Minibinder substitutions against an Orbiliaceae profilin

The target was profilin, an actin-binding protein, from a fungus of the family Orbiliaceae. The site covered a short helix, the strands beside it and their adjoining loops.

Target sequence: MSWQSYVDTSLLSSHKIDKAAIFSADGESVWATTPGFNITPETVKFFAANYDSLDSFFSKSTNIGEAKYVCIAQEPAGDGAYLRHGKMGVVIIKTKQALIIAHHPDTVERYDATKVTVALATYLTSVGY

Starting binder, a 63-residue helical minibinder: MSEKEEKVKILVKLLVEAMGGSITEKQARAIFDEREEISGEDSTEELLFSFLRNILAIKKKRQ

Co-folded model of the target and the binder:
């Protein structure tokens, strides 16, 4: 199964995630993305480097597309990091080899988006990623 | 001073302590204010609780 099919089938087809991307765990390579999901390489690398650093995430807002997001939760060994702008949100989960970034619209509840993203992360981990 | 402002002042000082004094109270207040503006949390209670939870998590990992 291609990396793009994980984005399309596991995330977008849930109707809980409207834009998503998968990168290498170090944030250096894009493996799949939704067209128009605009995240700068610098922002992806920041997520990768600081995934385990609560103070860095909580003290810095990040731009994703045209909106600014703030981290309101970070549990690297669990549901990952969660960033918020109004009722929209971004779930970030880093596995051994992958960094999953999944955006949900303001019509979707945080935990519905988190569950779908955690399910993909758990599967990738189970097959060695 | 309102009950909310009293709680915010306490949280700001706790964040400074959790960060080991690497930020000032003014900087910690700016972090809270930006979160209040952007995060879209539905109530003051939700905002204050989630901010406190983050402070406690930072404190645990630094110890």
């Amino acid at each position: 199964m291609s990396w793009q099919s994980y984005v399309d089938t596991s995330l977008l087809s849930s109707h809980k995630i409207d834009k998503a991307a998968i990168f290498s765990a170090d944030g250096e390579s894009v493996w799949a993305t939704t067209p128009g999901f605009n995240i700068t390489p610098e922002t992806v690398k920041f997520f990768a480097a600081n995934y385990d650093s609560l103070d860095s995430f909580f003290s810095k807002s990040t731009n994703i597309g045209e909106a600014k997001y703030v981290c309101i939760a970070q549990e690297p060994a669990g549901d990952g990091a969660y960033l918020r702008h109004g009722k929209m949100g971004v779930v970030i989960i880093k596995t051994k080899q992958a960094l999953i970034i999944a955006h949900h619209p303001d019509t979707v509840e945080r935990y519905d988006a988190t569950k779908v993203t955690v399910a993909l992360a758990t599967y990738l981990t189970s097959v060695g990623y | 001073m309102s009950e909310k402002e009293e709680k915010v002042k306490i949280l700001v000082k706790l964040l400074v302590e959790a960060m080991g004094g690497s930020i000032t109270e003014k900087q910690a207040r700016a972090i809270f204010d930006e979160r209040e503006e952007i995060s879209g949390e539905d109530s003051t209670e939700e905002l204050l609780f989630s901010f406190l939870r983050n402070i406690l998590a930072i404190k645990k990992k630094r110890q």

All structures and effects were obtained by computation, not by experiment. In the starting model, the binder's second helix lay across target Lys68, Val70 and Ile72, while its third helix covered target Leu54 and Phe58. Each design was made from, and compared with, the best one so far, called the reference.

For the binder carrying S39A and A57L, predicted association with the target was favored over the starting design, and it became the reference. In helix 2, Ala39 rested against target Arg84 as serine had, though without the backbone hydrogen bond. In helix 3, Ala57 had grazed target Leu54, while Leu57 found no lasting partner. The binder shifted, bringing its Leu15, Ile31 and Arg35 onto target Phe57 and giving up contacts with target Asp55, Ser59 and Ser61. Neither substitution could be credited alone.

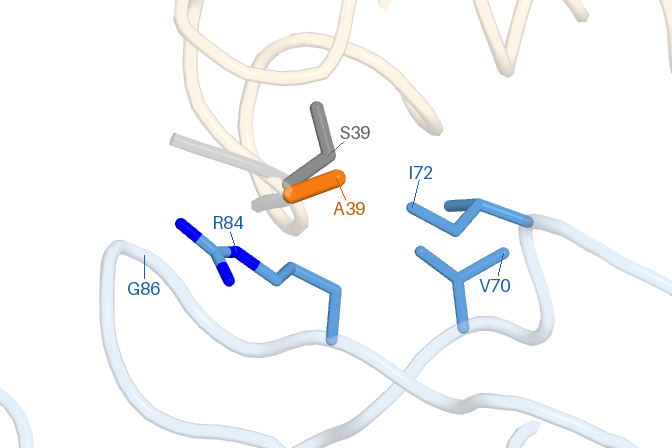
S39A near target Val70, Ile72 and Arg84, with the old side chain gray, the new one orange and target residues blue. The close-ups each come from a single predicted structure, whose polar contacts are dashed; the text counts only contacts that most of the models share.

Predicted affinity class for L47Y with S50T: severely compromised. In helix 3, Leu47 had leaned on target Ile72 and Ser50 had brushed target Asp55. The variant could not be placed reliably on the target, so crowding by the larger side chains was only a possible explanation.

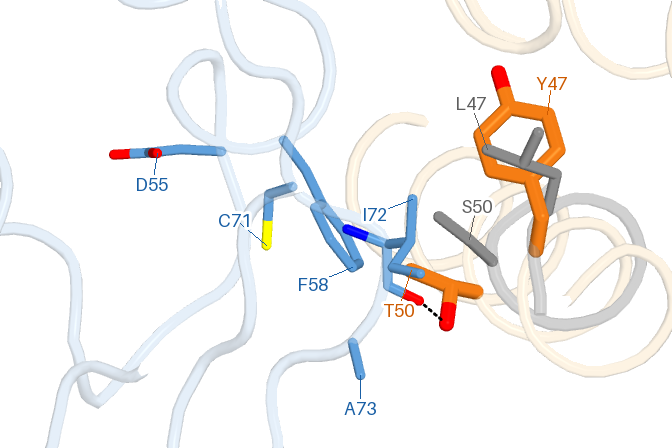
L47Y and S50T near target Asp55, Phe58 and Ile72.

The next design carried E41F, and it was predicted to be a much tighter binder than the reference. Glu41, in the loop after helix 2, had made no persistent contact, whereas Phe41 settled against target Ile72, probably burying that hydrophobic side chain. The binder shifted again, leaving target Phe57: its Leu15 and Ile31 met target Phe58, and its Met19 returned to target Asp55. E41F was carried forward.

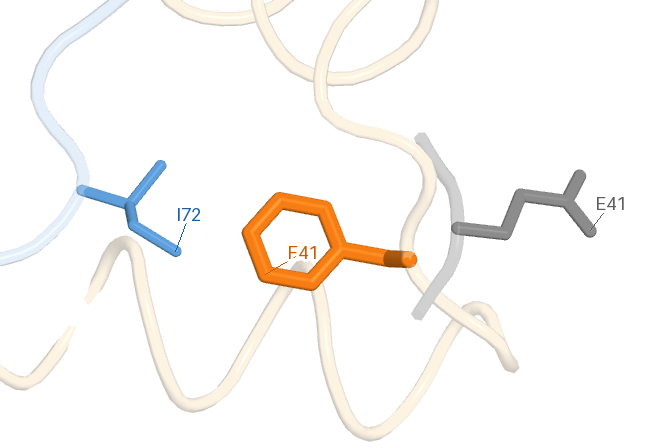
E41F beside target Ile72.

The binder with M19S and A39D was predicted to underperform the reference by a wide margin. Met19 in helix 1 had touched target Asp55, and Ala39 had lain against target Arg84, by now with a backbone hydrogen bond. No dependable complex emerged. Aspartate might seem a good partner for arginine, but its effect could not be separated from the loss of methionine.

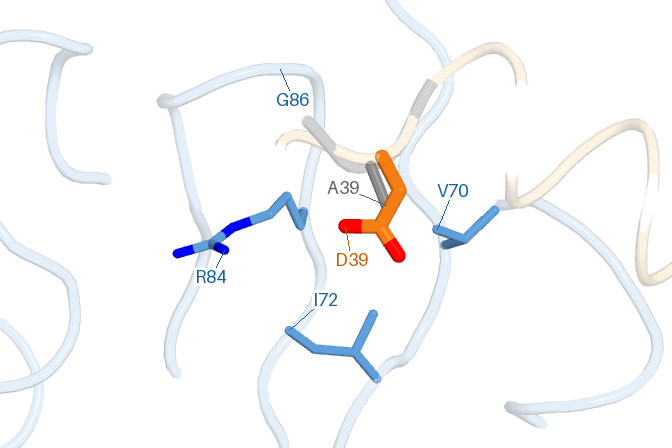
A39D near target Val70, Ile72 and Arg84.

With I38D and N54H in place, modelled binding was far weaker than for the reference. Binder Ile38 had covered target Lys68 and Val70 and shared a backbone hydrogen bond with target Gly86. Binder Asn54 had touched target Phe58 and bonded to the Ile72 backbone. The new binding mode was uncertain, but a charge facing the nonpolar Val70 was plausibly costly.

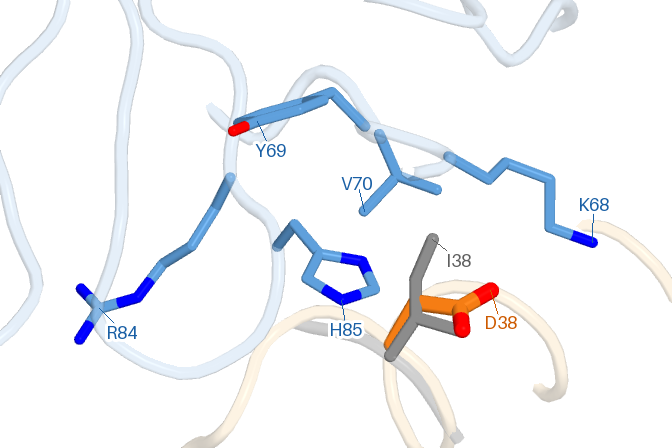
I38D near target Lys68, Val70 and His85.

Computed affinity after A39S and R53F stood far below that of the reference. Ser39 kept the backbone bond to target Arg84 but no longer nestled against it. In helix 3, Arg53 had formed a salt bridge with target Glu75, and phenylalanine offered no stable contact in return. Losing that charge pair may have contributed, and a new contact between binder Leu57 and target Leu54 did not compensate.

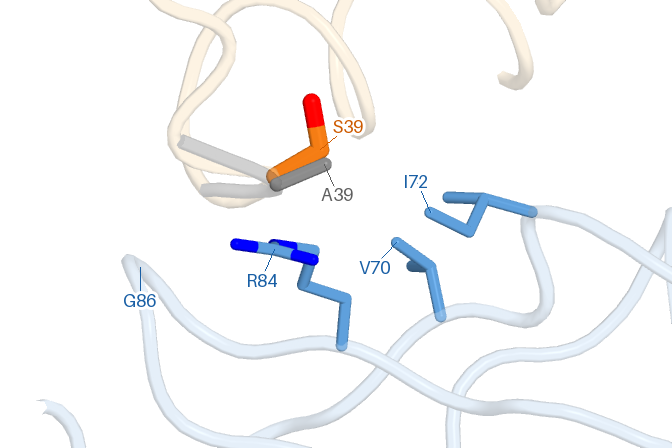
A39S near target Ile72, Arg84 and Gly86.

For the binder carrying R35H and K61R, predicted association was favored over the reference, and both substitutions were kept. In helix 2, His35 preserved arginine's contacts with target Phe58 and Val70 and its hydrogen bond to the Cys71 backbone, but not the one to the Phe58 backbone. Near the end of helix 3, Arg61 stayed on target Leu54 and exchanged lysine's bond to the target Asp52 backbone for bonds to the backbone and side chain of target Gln74. The multiple donors of its guanidinium group may have helped, though the two effects were not separated. Binder Leu57 gained contact with target Leu54, while binder Ile31 and Ala39 lost their packing against target Phe58 and Arg84, respectively.

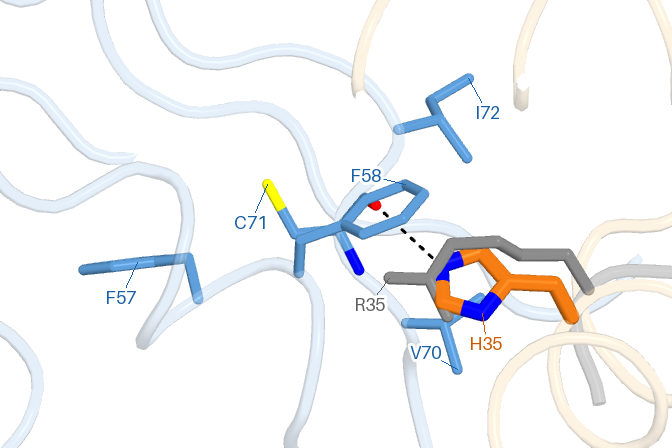
R35H near target Phe58, Val70 and Cys71.

Expected affinity class for E34K with A39V: severely compromised. Glu34 in helix 2 had paired with target Lys68, hydrogen-bonded to Ser61 and touched Val70, while binder Ala39 had offered its backbone to target Arg84. No credible placement was found. Lysine would likely repel Lys68, and the branched valine may have fitted poorly.

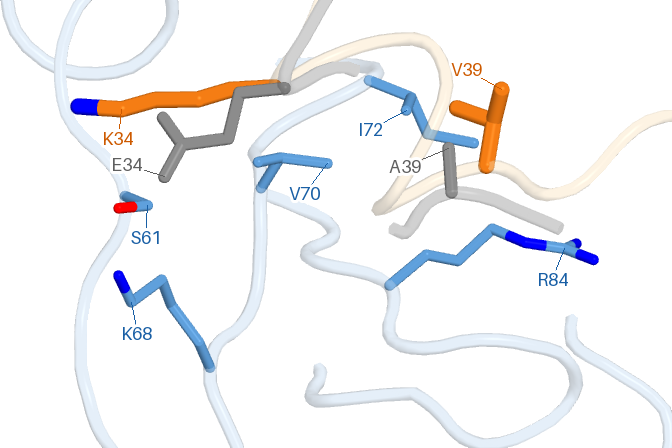
E34K and A39V, laid onto the earlier design's pose, near target Ser61, Lys68 and Arg84.

M19N and I38S were evaluated together, and the result was a looser predicted binder than the reference. Asn19 only skimmed target Asp55, where methionine had made fuller contact. Ser38 retained target Val70 and the backbone bond to Gly86 but lost isoleucine's reach to Lys68, Tyr69 and His85. Binder Glu34 also left target Val70, and binder Arg53 lost its salt bridge. The smaller, polar replacements seemed to cover too little surface.

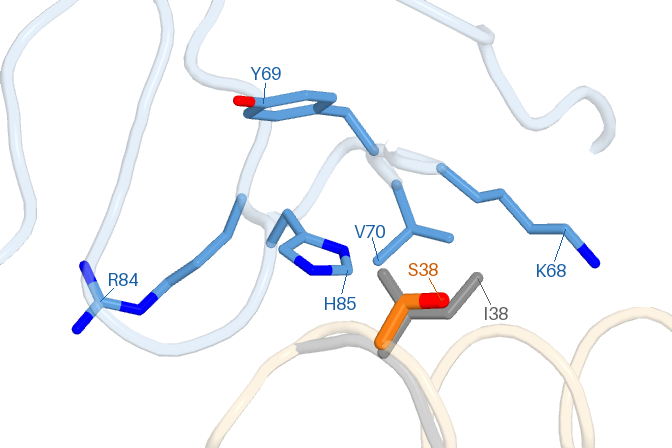
I38S near target Lys68, Tyr69, Val70 and His85.

The binder with F41L was predicted to fall far short of the reference. Where phenylalanine had sat firmly against target Ile72, leucine made only glancing contact with Ile72 and Arg84. Hydrogen bonds from binder Gly40 to target Lys87 and from binder Arg61 to the target Gln74 side chain also disappeared. Hydrophobicity alone was apparently not enough without the ring's reach and breadth.

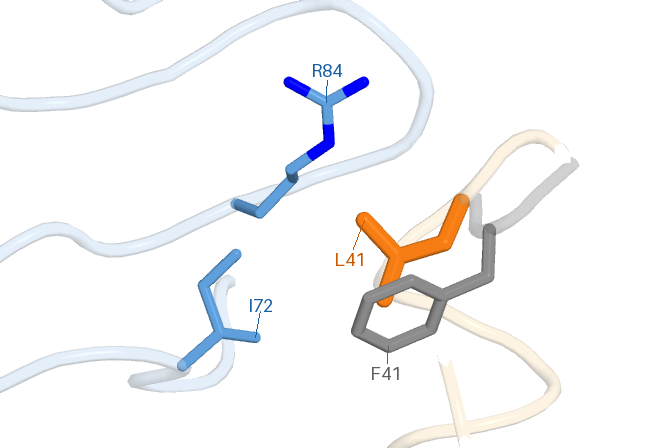
F41L beside target Ile72 and Arg84.

With A39S and N54Q in place, computed binding was weaker than for the reference. Ser39 kept alanine's backbone bond to target Arg84. Gln54, one methylene longer than asparagine, still touched target Phe58 and added Ala73, but its hydrogen bond moved from the backbone of target Ile72 to that of Gln74. Binder Arg61 lost the Gln74 side chain, binder Leu57 moved from target Leu54 to Glu75, and binder Ile38 left target Tyr69. The longer amide may have disturbed its neighbors.

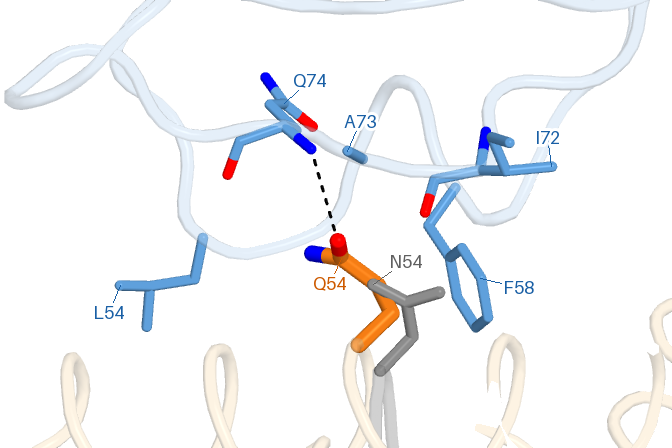
N54Q near target Phe58, Ile72, Ala73 and Gln74.

Predicted affinity after N54H alone stood below that of the reference. Histidine touched target Phe58 and Ala73 but lacked asparagine's bond to the Ile72 backbone. Binder Leu57 parted from target Leu54, and binder Arg61 lost its bonds to target Gln74. Together with the glutamine design, this suggested that a short amide best suited this stretch of target backbone.

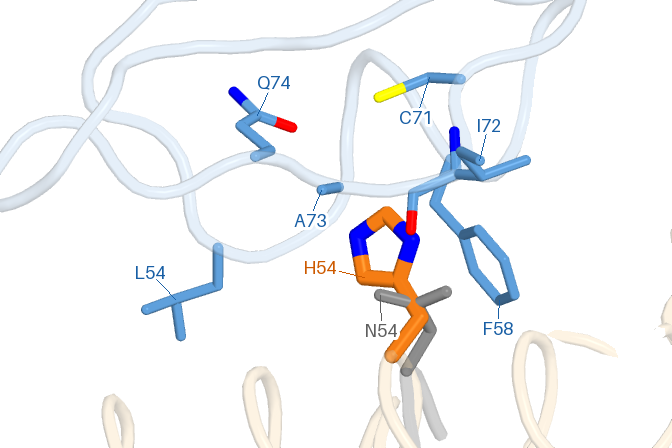
N54H near target Phe58, Ile72 and Ala73.

For the binder carrying D42M, modelled association was disfavored relative to the reference. Asp42 in the loop had formed a salt bridge with target Lys87, whereas neutral methionine found no regular partner. The backbone bond from binder Gly40 to the same lysine was also lost, as was the bond from binder Arg61 to the target Gln74 side chain. The carboxylate probably helped hold Lys87 against the loop.

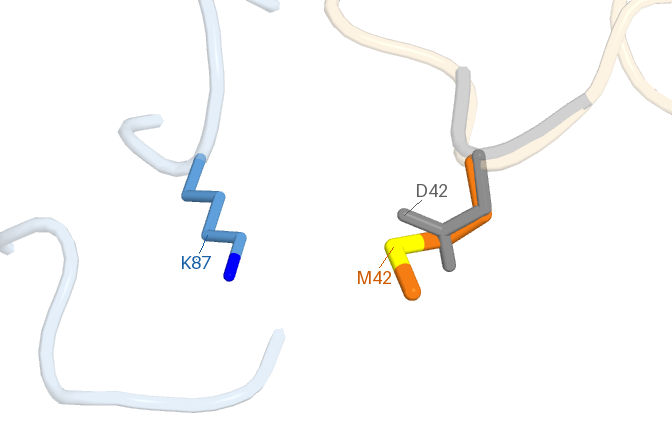
D42M beside target Lys87.

Predicted affinity class for G40L with D42W: severely compromised. Both original loop residues had engaged target Lys87, and the variant gave no trustworthy structure of the complex. Tryptophan removed the negative charge, and leucine may have hindered a turn that glycine allowed.

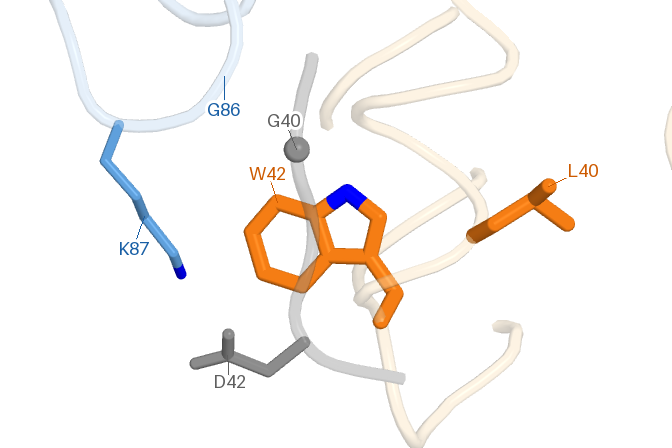
G40L and D42W, laid onto the earlier design's pose, near target Gly86 and Lys87.

When F51Y was evaluated, it gave a looser predicted binder than the reference. Either ring, projecting from helix 3, lay against target Phe58, and the only contact lost was between binder Arg61 and the target Gln74 side chain. The contacts did not clearly explain the cost of the added hydroxyl.

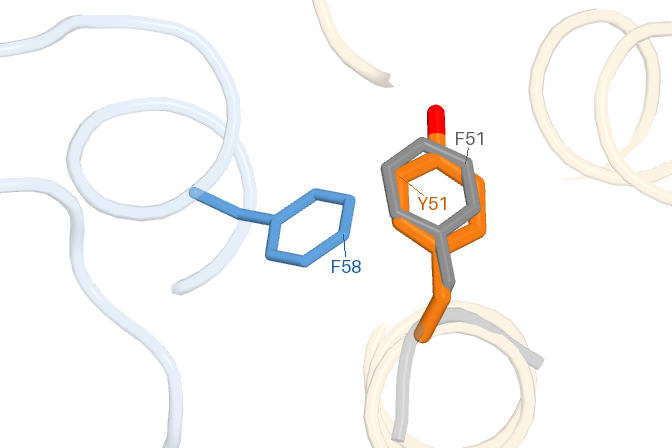
F51Y beside target Phe58.

The binder with E34S and A39E was expected to underperform the reference greatly. It could not be positioned with any certainty. Serine could not supply the salt bridge that binder Glu34 had made with target Lys68, and glutamate put bulk and charge where binder Ala39 had met target Arg84 through its backbone. Either change could have been responsible.

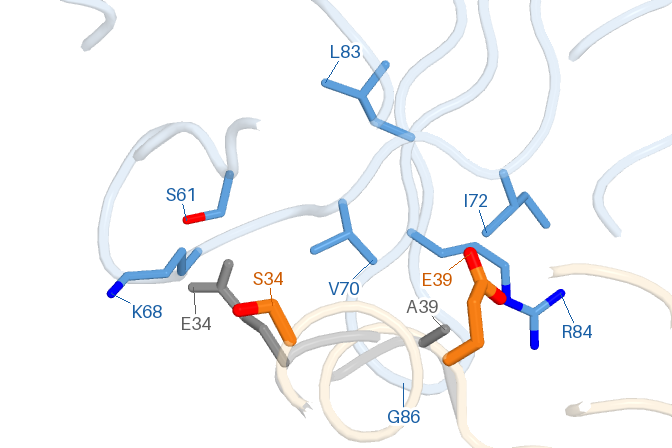
E34S and A39E, laid onto the earlier design's pose, near target Ser61, Lys68 and Arg84.

The best design overall carried R35H, S39A, E41F, A57L and K61R. Its interface was modelled with confidence, and its predicted binding was far better than that of the starting design.

Final sequence: MSEKEEKVKILVKLLVEAMGGSITEKQARAIFDEHEEIAGFDSTEELLFSFLRNILLIKKRRQ

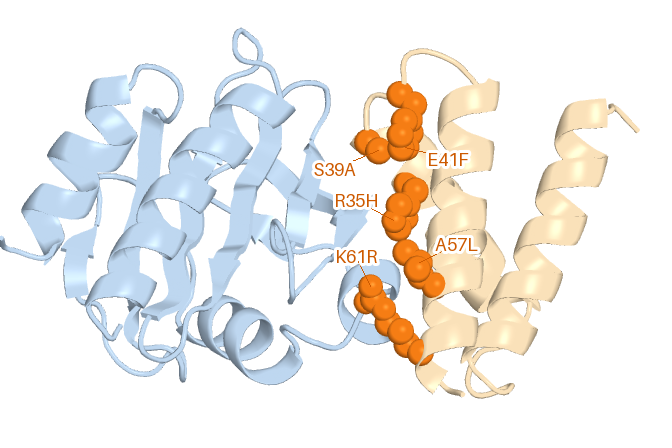
The whole final complex, with the target pale blue, the binder pale orange and the side chains that differ from the start as orange spheres.

The predictions favored a binder that covered target Phe58, Val70 and Ile72. The clearest evidence was for phenylalanine at binder position 41, which did far better than glutamate or leucine. Single substitutions also supported phenylalanine over tyrosine at 51, asparagine at 54 for the target Ile72 backbone, and aspartate at 42 for target Lys87.

Paired substitutions pointed less firmly to nonpolar Met19 and Ile38, compact Ala39 and Gly40, and hydrogen-bonding His35 and Arg61 on the binder, with its Glu34 and Arg53 facing the opposite charges of target Lys68 and Glu75. The predictions disfavored designs that broke the salt bridges, put short polar side chains at 19 or 38, or enlarged the residues at 39, 40 or 54.